Side-chain chemistry of a nanobody interface with an LpdD-like protein

A binder at this site must cover exposed hydrocarbon while accommodating the charges beside it. The target is a bacterial LpdD-like chaperone-like domain-containing protein, possibly represented here by a single domain, and the site is a helix bearing both leucines and lysines that runs into a C-terminal tail. Structures and binding outcomes alike come from computation, and none has been measured.

Target sequence: MKRFPIKISKGRFKIEGLVQEIGQDILVSIWGGTHPHIGAVGIAIPRPSLRNPKKWSATSSNFTFVGHKEDTLVKNISEKLAAQLKRNVVVTAGVHWDGMTSREIKTIRNLAQKISDQILKKILLPHR

Starting nanobody (VHH): QVKLQESGGGLVQPGGSLRLSCASSVPISIIDEMGWYRQAPGKQRELVAGISSEDSTKYADSVKGRFTISRDDAKNTVFLQMNSLTTEDTAVYYCNAKFEKDGENFNYWGQGTQVTVSS

Backbone model:
């Protein structure tokens, strides 16, 4: 599988994306809200965990465009995917809804976790 | 490609306890349901306990109150705590993982671990 779309929603929050396998590397683009955009980029590489070398974690870096706050989103997704897939991962994200409450921000964070699992399910679990 | 490894079986006296573990080769957060089945000699394999990706649990009537299923996503492991064991609990216990992908249902089994309850 070289590329596949992703979609997830809860209430008024709909997040879409595209995952591309480029050799061993993974590129993920995620967008949602009233004005799709790119607000941040997260880059992660896998590494053995310092605490337990038999487990994997990730080292990441991120960049946030001026006026955007998707840095935590791209960090969390890129690190989880890199650690679980043992691949280099690049994630872009641009999500924005006006007037979000604290509960709705938590909902978006939970959707980001579910997006990571949807991607992992597509890549890690067998076909047919 | 999905591999399940059971451990923790063995010989125990009636009234005793055992804890079974099932380690998964993939994150258990992406598996829809995991659980334990058992098969005693001459009997059909039967559900013992199940747990969903959202922590919903179910139990066979014969084990309610005695057995507890749990999961640890960080360890990719599902556990079965078995208390107040009787000779009727003697069986091979199998770990099971189920998921739906692209409209198809998938079902994976471990190789099983023997639990023997005898004086």
């Amino acid at each position: 599988m070289k590329r596949f779309p992703i979609k997830i929603s809860k209430g008024r929050f709909k997040i879409e994306g595209l995952v591309q396998e480029i050799g061993q590397d993974i590129l993920v683009s995620i967008w949602g809200g009233t004005h799709p955009h790119i607000g941040a980029v997260g880059i992660a590489i896998p590494r053995p965990s310092l605490r337990n070398p038999k487990k994997w974690s990730a080292t990441s870096s991120n960049f946030t465009f001026v006026g955007h706050k998707e840095d935590t989103l791209v960090k969390n997704i890129s690190e989880k995917l890199a650690a679980q897939l043992k691949r280099n991962v690049v994630v872009t994200a641009g999500v924005h809804w006006d007037g979000m409450t604290s509960r709705e921000i938590k909902t978006i964070r939970n959707l980001a976790q579910k997006i990571s699992d949807q991607i992992l399910k597509k890549i890690l679990l067998p076909h047919r | 490609q999905v591999k399940l490894q059971e451990s923790g079986g063995g010989l125990v006296q009636p009234g005793g306890s055992l804890r079974l573990s099932c380690a998964s080769s993939v994150p258990i957060s992406i598996i829809d349901e995991m659980g334990w089945y058992r098969q005693a000699p001459g009997k059909q394999r039967e559900l013992v306990a199940g747990i969903s990706s959202e922590d919903s649990t179910k139990y066979a009537d014969s084990v309610k109150g005695r057995f507890t299923i749990s999961r640890d996503d960080a360890k990719n492991t599902v556990f079965l705590q078995m208390n107040s064991l009787t000779t009727e609990d003697t069986a091979v216990y199998y770990c099971n993982a189920k998921f739906e992908k692209d409209g198809e249902n998938f079902n994976y089994w471990g190789q099983g671990t023997q639990v023997t309850v005898s004086s």

Numbering is sequential along each chain and follows no antibody scheme. The binder's CDR1 loop initially lies against target Leu120, Leu124 and Leu125, while its CDR3 loop meets target Lys121, Lys122 and the tail. Each candidate is built from the running best, at first the starting design. Edited residues always belong to the binder, and the partners they contact belong to the target.

The first candidate is P27L+D32G+K101Y. Before editing, Pro27 rests on target Gln84 and Leu124, Asp32 forms a salt bridge with Lys121, and Lys101 lies along Lys122 and Leu125, hydrogen-bonding to their backbone. For binding, the combination is predicted to be very harmful. The model cannot place the binder reliably, so the lost salt bridge is only one possible cause.

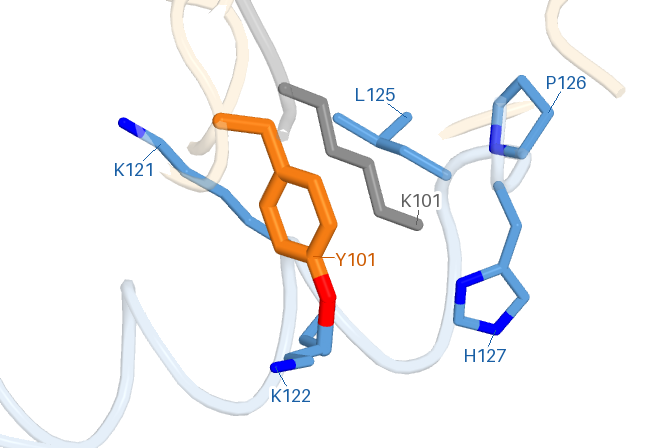
K101Y is shown near target Lys121, Lys122 and Leu125, with the old side chain gray, the new one orange and target residues blue. The close-ups each come from a single predicted structure, whose polar contacts are dashed; the discussion ignores those that don't recur across predictions.

S29Y+D32N+K101F replaces Ser29, which hydrogen-bonds to target Asp117, along with the same Asp32 and Lys101. Predicted binding is far worse than that of the running best. Again no dependable pose emerges. Both candidates so far remove an acid and add an aromatic ring at 101, and these effects cannot be separated.

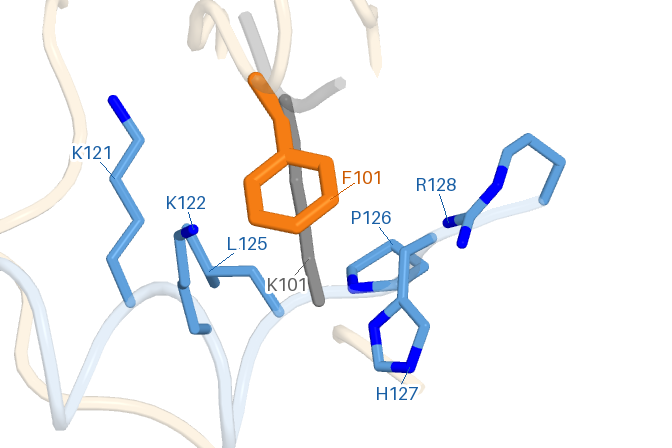
K101F is shown beside target Lys121, Lys122 and the tail through Arg128.

S29F+K101L exchanges the hydrogen-bonding side chains of Ser29 and Lys101 for hydrocarbon. The computed outcome is a gain in binding, and both edits are carried forward. Phe29 settles on target Gln84 and Leu124, and Leu101 on Lys121, Lys122 and His127, although binder Pro27 leaves Gln84 and binder Phe99 and Tyr108 loosen from Pro126. Added nonpolar burial probably outweighs the lost hydrogen bonds, but this candidate cannot apportion the credit.

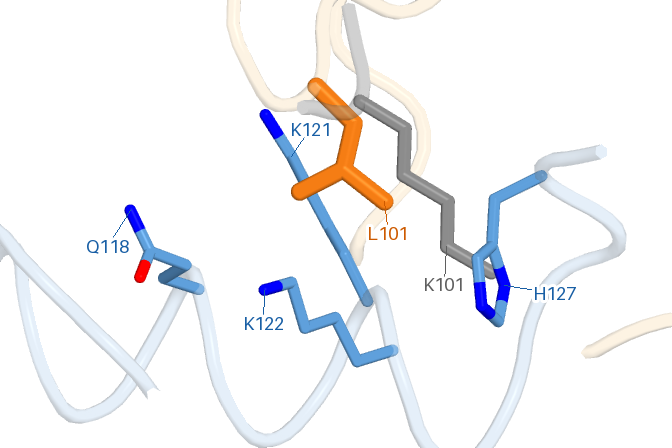
K101L is shown among target Gln118, Lys121, Lys122 and His127, with the old binder superimposed on the new pose.

P27Y+L101F puts rings in place of Pro27, which touches target Leu124, and the newly installed Leu101. The resulting binder is predicted to underperform the running best by a wide margin. No trustworthy complex is obtained. Losing proline's backbone constraint or crowding position 101 could each contribute.

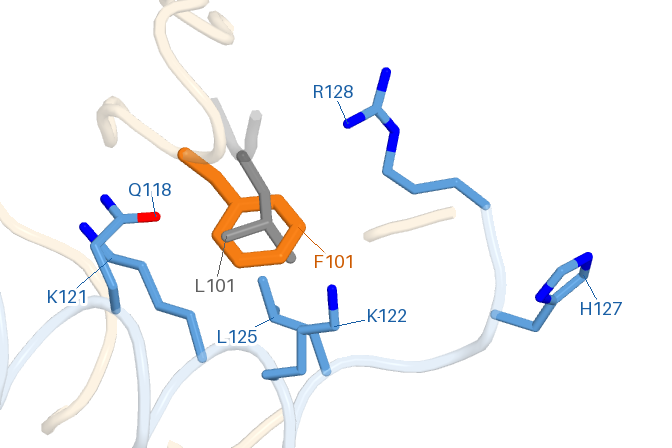
L101F is shown with target Gln118, Lys121, Lys122 and His127.

In F29R+I30L+F106Y, the outgoing residues are Phe29, on target Gln84 and Leu124; Ile30, against Asp117, Leu120, Lys121 and Leu125; and Phe106, on His127. Modelled binding moves sharply downward. Arg29 hydrogen-bonds to Gln84 but abandons Leu124, as does binder Pro27. Leu30 reaches Leu124 while giving up Asp117 and Lys121, and Tyr106 stays on His127. Disturbed CDR1 packing is the likeliest explanation.

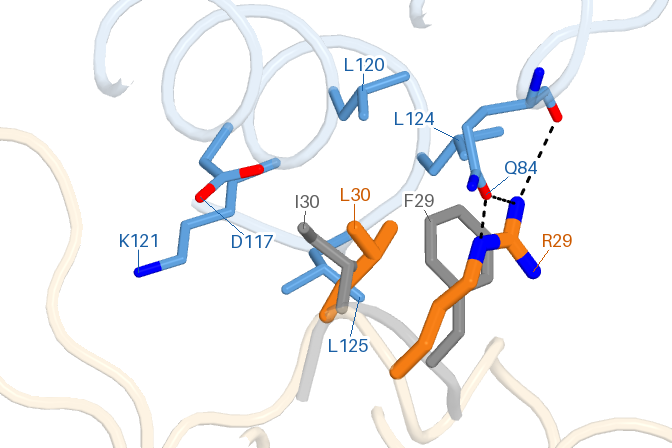
I30L and F29R are shown facing target Gln84, Asp117, Leu120, Lys121, Leu124 and Leu125.

F99Y adds a hydroxyl to a CDR3 ring that lies on target Leu125. For binding, the edit is predicted to be beneficial, and it joins the running best. Tyr99 keeps Leu125, also contacts Pro126 and hydrogen-bonds to that proline's backbone, while binder Asp102 gains a hydrogen bond to Gln118. The hydroxyl apparently secures the tail without sacrificing the ring's packing.

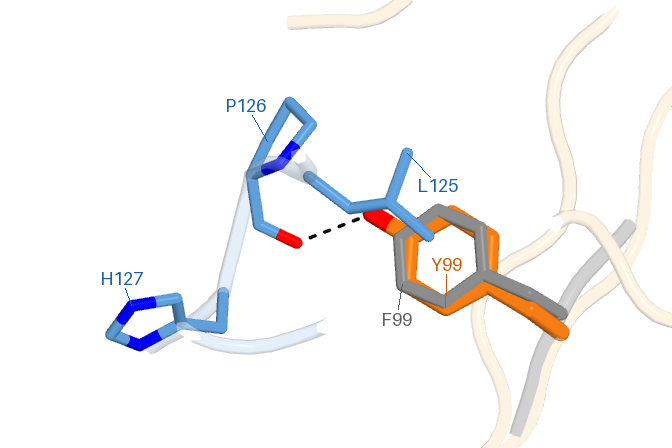
F99Y is shown next to target Leu125, Pro126 and His127.

I30F+L101G+E104F alters Ile30 on the target helix, Leu101 against Lys121, Lys122 and His127, and Glu104, which forms a salt bridge with Arg128. Expected binding is much worse than that of the running best. The binder's position becomes uncertain. Added bulk at 30, a missing side chain at 101 and the lost charge pair are all plausible causes.

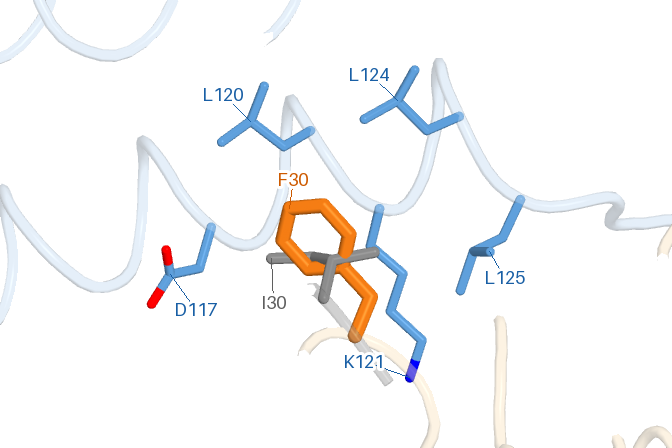
I30F is shown against target Asp117, Leu120, Lys121, Leu124 and Leu125.

E100D+L101F shortens Glu100, whose backbone hydrogen-bonds to target Lys121, and enlarges Leu101, which lies on the lysines and His127. The predicted outcome is a loss of binding. Asp100 retains the backbone bond and Phe101 adds Gln118 to leucine's partners, but binder Asp102 loses its bonds to Gln118 and Lys122. The ring may displace the neighbouring loop, though the shorter acid could also be responsible.

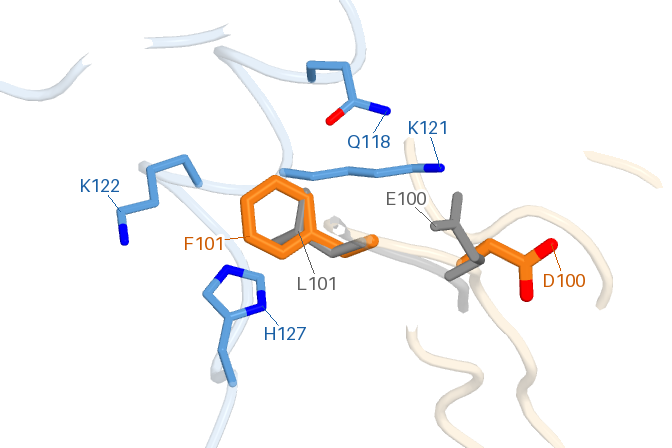
L101F and E100D are shown with target Gln118, Lys121, Lys122 and His127.

D32G by itself removes the carboxylate paired with target Lys121. This binder is computed to underperform the running best. Gly32 makes no lasting contact, and binder Asp102 lets go of Gln118. Because the edit stands alone, it supports a real contribution from Asp32, probably through the salt bridge, although glycine may also loosen the loop.

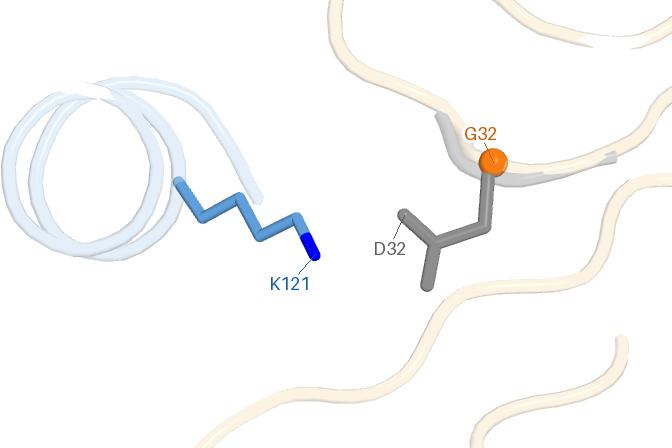
D32G is shown opposite target Lys121.

F29Y+I30D+D32Y changes Phe29 on target Gln84 and Leu124, Ile30 on the helix and Leu125, and Asp32 at Lys121. According to the model, binding moves steeply downward. There is no credible pose to inspect, but an acid at 30 would face leucines and the like-charged target Asp117, while the acid suited to Lys121 is gone.

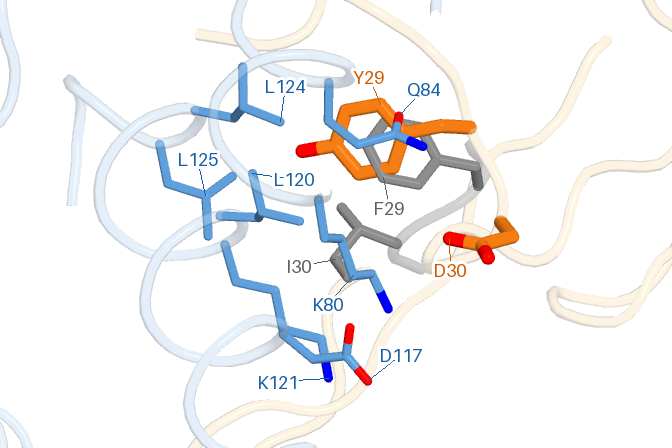
F29Y and I30D are shown near target Gln84, Asp117, Leu120 and Leu124.

S52T+D102Q pairs an edit at Ser52, a CDR2 residue with no stable target contact, with one at Asp102, which hydrogen-bonds to Gln118 and forms a salt bridge with Lys122. For predicted binding, the pair is inconsequential and is not kept. Thr52 remains uninvolved. Gln102 bonds to Gln118 through its own backbone, and both touches and hydrogen-bonds to Lys122, which plausibly compensates for the missing charge.

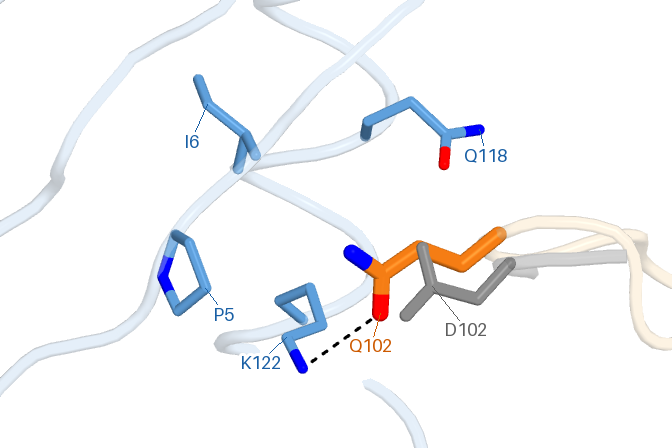
D102Q is shown with target Pro5, Ile6, Gln118 and Lys122.

I30V+Y99W+F106I resizes Ile30 on the target helix, Tyr99 on Leu125 and Pro126, and Phe106 on His127. Modelled binding is worse than that of the running best. Val30 keeps only Leu120 and Leu125, Trp99 trades Pro126 and its hydrogen bond for Lys121, and Ile106 disengages. Binder Ile31, Leu101 and Asp102 also lose hold of Leu125, His127 and Gln118, respectively. The cost seems spread over helix and tail.

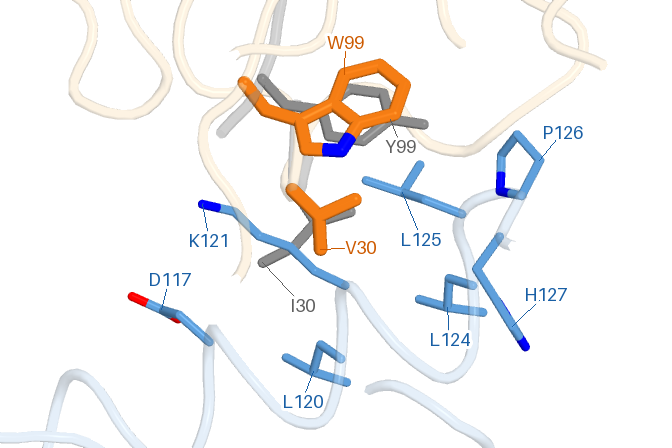
I30V and Y99W are shown along target Leu120, Lys121, Leu125 and Pro126.

K98Q+D102Q neutralizes Lys98, which has no persistent partner on the target, and Asp102, bonded to Gln118 and Lys122. The computed outcome is no real change in binding, so the running best stands. Gln98 stays out of contact, while Gln102 reaches Ile6 and makes a backbone bond to Gln118. Binder Glu100 and Leu101 also engage Gln118. These additions may merely offset the lost salt bridge.

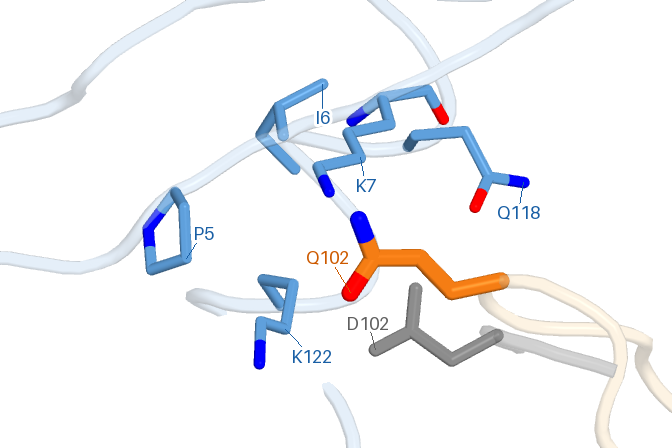
D102Q is shown beside target Ile6, Lys7, Gln118 and Lys122.

Y108I replaces a ring that only grazes target Pro126. The binder bearing it is predicted to fall far short of the running best. Ile108 makes no sustained contact, and losses appear elsewhere: binder Ile30 leaves Asp117, Ile31 leaves Leu125, and Tyr99 loses its hydrogen bond to Pro126. Tyr108's own contact is too small to explain this, so it probably supports the arrangement of the binding loops.

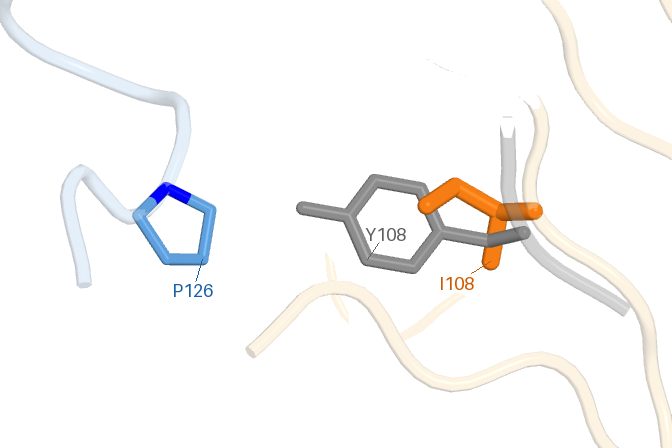
Y108I is shown near target Pro126.

D102Q alone removes the acid that engages target Gln118 and Lys122. Modelled binding moves neither up nor down, and the edit is not retained. Gln102 makes only a backbone hydrogen bond to Gln118. The salt bridge to Lys122 thus appears dispensable, perhaps because water competes effectively for that pair.

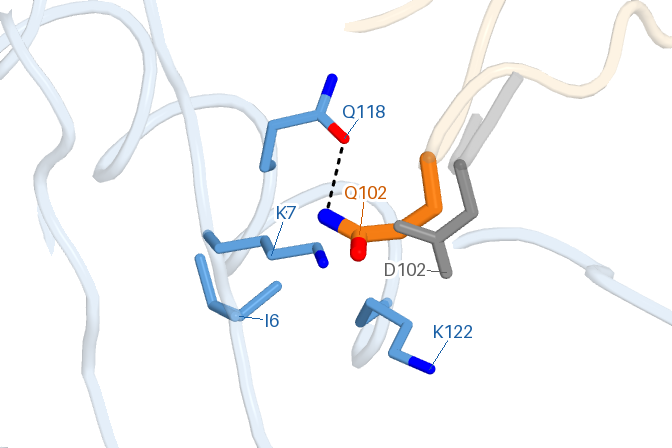
D102Q is shown among target Ile6, Lys7, Gln118 and Lys122.

L101K restores the original lysine where leucine contacts target Lys121, Lys122 and His127. For binding, the edit is predicted to be severely harmful. Lys101 regains its hydrogen bonds to the backbone of Lys122 and Leu125 but does not pack against Lys121. Binder Phe29 shifts from Leu124 toward Lys80, Asp117 and Leu120, while Ile31 and Asp102 lose Leu125 and Gln118. This isolates the value of leucine, which probably covers the lysines' hydrocarbon stems without bringing another positive charge among them.

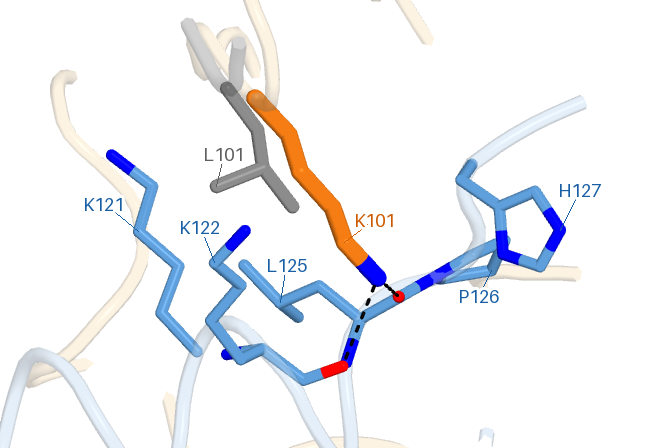
L101K is shown with target Lys121, Lys122, Leu125 and His127, with the old binder superimposed on the new pose.

V26L+D102Q+F106Y edits Val26 on target Leu125, Asp102 at Gln118 and Lys122, and Phe106 on His127. Predicted binding is better than that of the running best, and all three edits are kept. Leu26 extends to Pro126, and Tyr106 adds a hydrogen bond to the Arg128 backbone. Gln102 touches Ile6 and hydrogen-bonds to Gln118 and the Lys7 backbone. Binder Pro27 gains Leu125, and Glu100 bonds to Gln118. Since D102Q alone is neutral, the gain presumably requires at least one of the other edits.

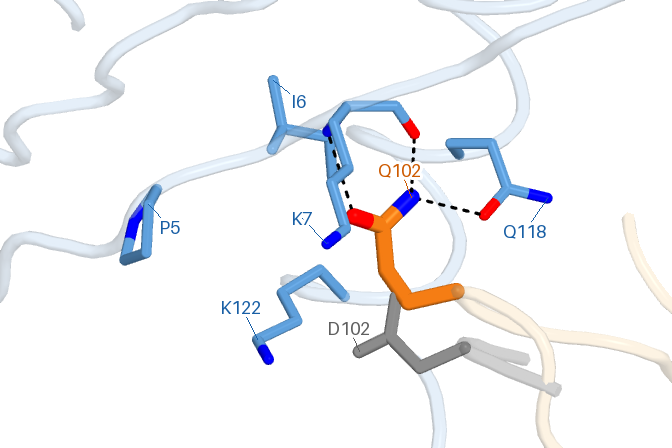
D102Q is shown with target Pro5, Ile6, Lys7, Gln118 and Lys122.

This candidate, carrying V26L+S29F+F99Y+K101L+D102Q+F106Y, is the best overall. Its interface is modelled with confidence, and it is predicted to bind far better than the starting design.

Final nanobody: QVKLQESGGGLVQPGGSLRLSCASSLPIFIIDEMGWYRQAPGKQRELVAGISSEDSTKYADSVKGRFTISRDDAKNTVFLQMNSLTTEDTAVYYCNAKYELQGENYNYWGQGTQVTVSS

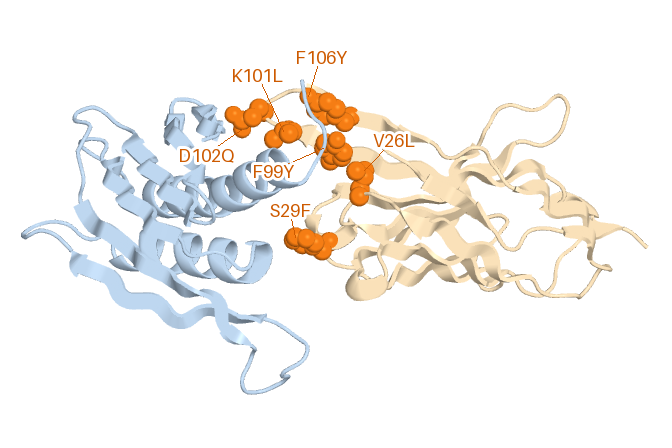
The whole final complex is shown with the target pale blue, the binder pale orange and side chains that differ from the start as orange spheres.

The predictions favor a nonpolar CDR1 over target Leu120, Leu124 and Leu125, supplied by binder Leu26, Pro27, Phe29, Ile30 and Ile31, although none of these is tested alone. At the target's lysines they favor a division of labour, with binder Asp32 pairing with the charge of Lys121 and Leu101 covering the stems of Lys121 and Lys122. Along the tail they favor tyrosine at binder position 99, and possibly 106, combining packing with a hydrogen bond to the target backbone. Binder position 102 accepts either aspartate or glutamine near target Gln118. The changes to avoid, on these computations, are lysine at 101, removal of Asp32 and replacement of the supporting Tyr108 with isoleucine. Aromatic residues or glycine at 101 and substitutes for Pro27 or Ile30 also appear unfavorable, though only on the evidence of combined edits.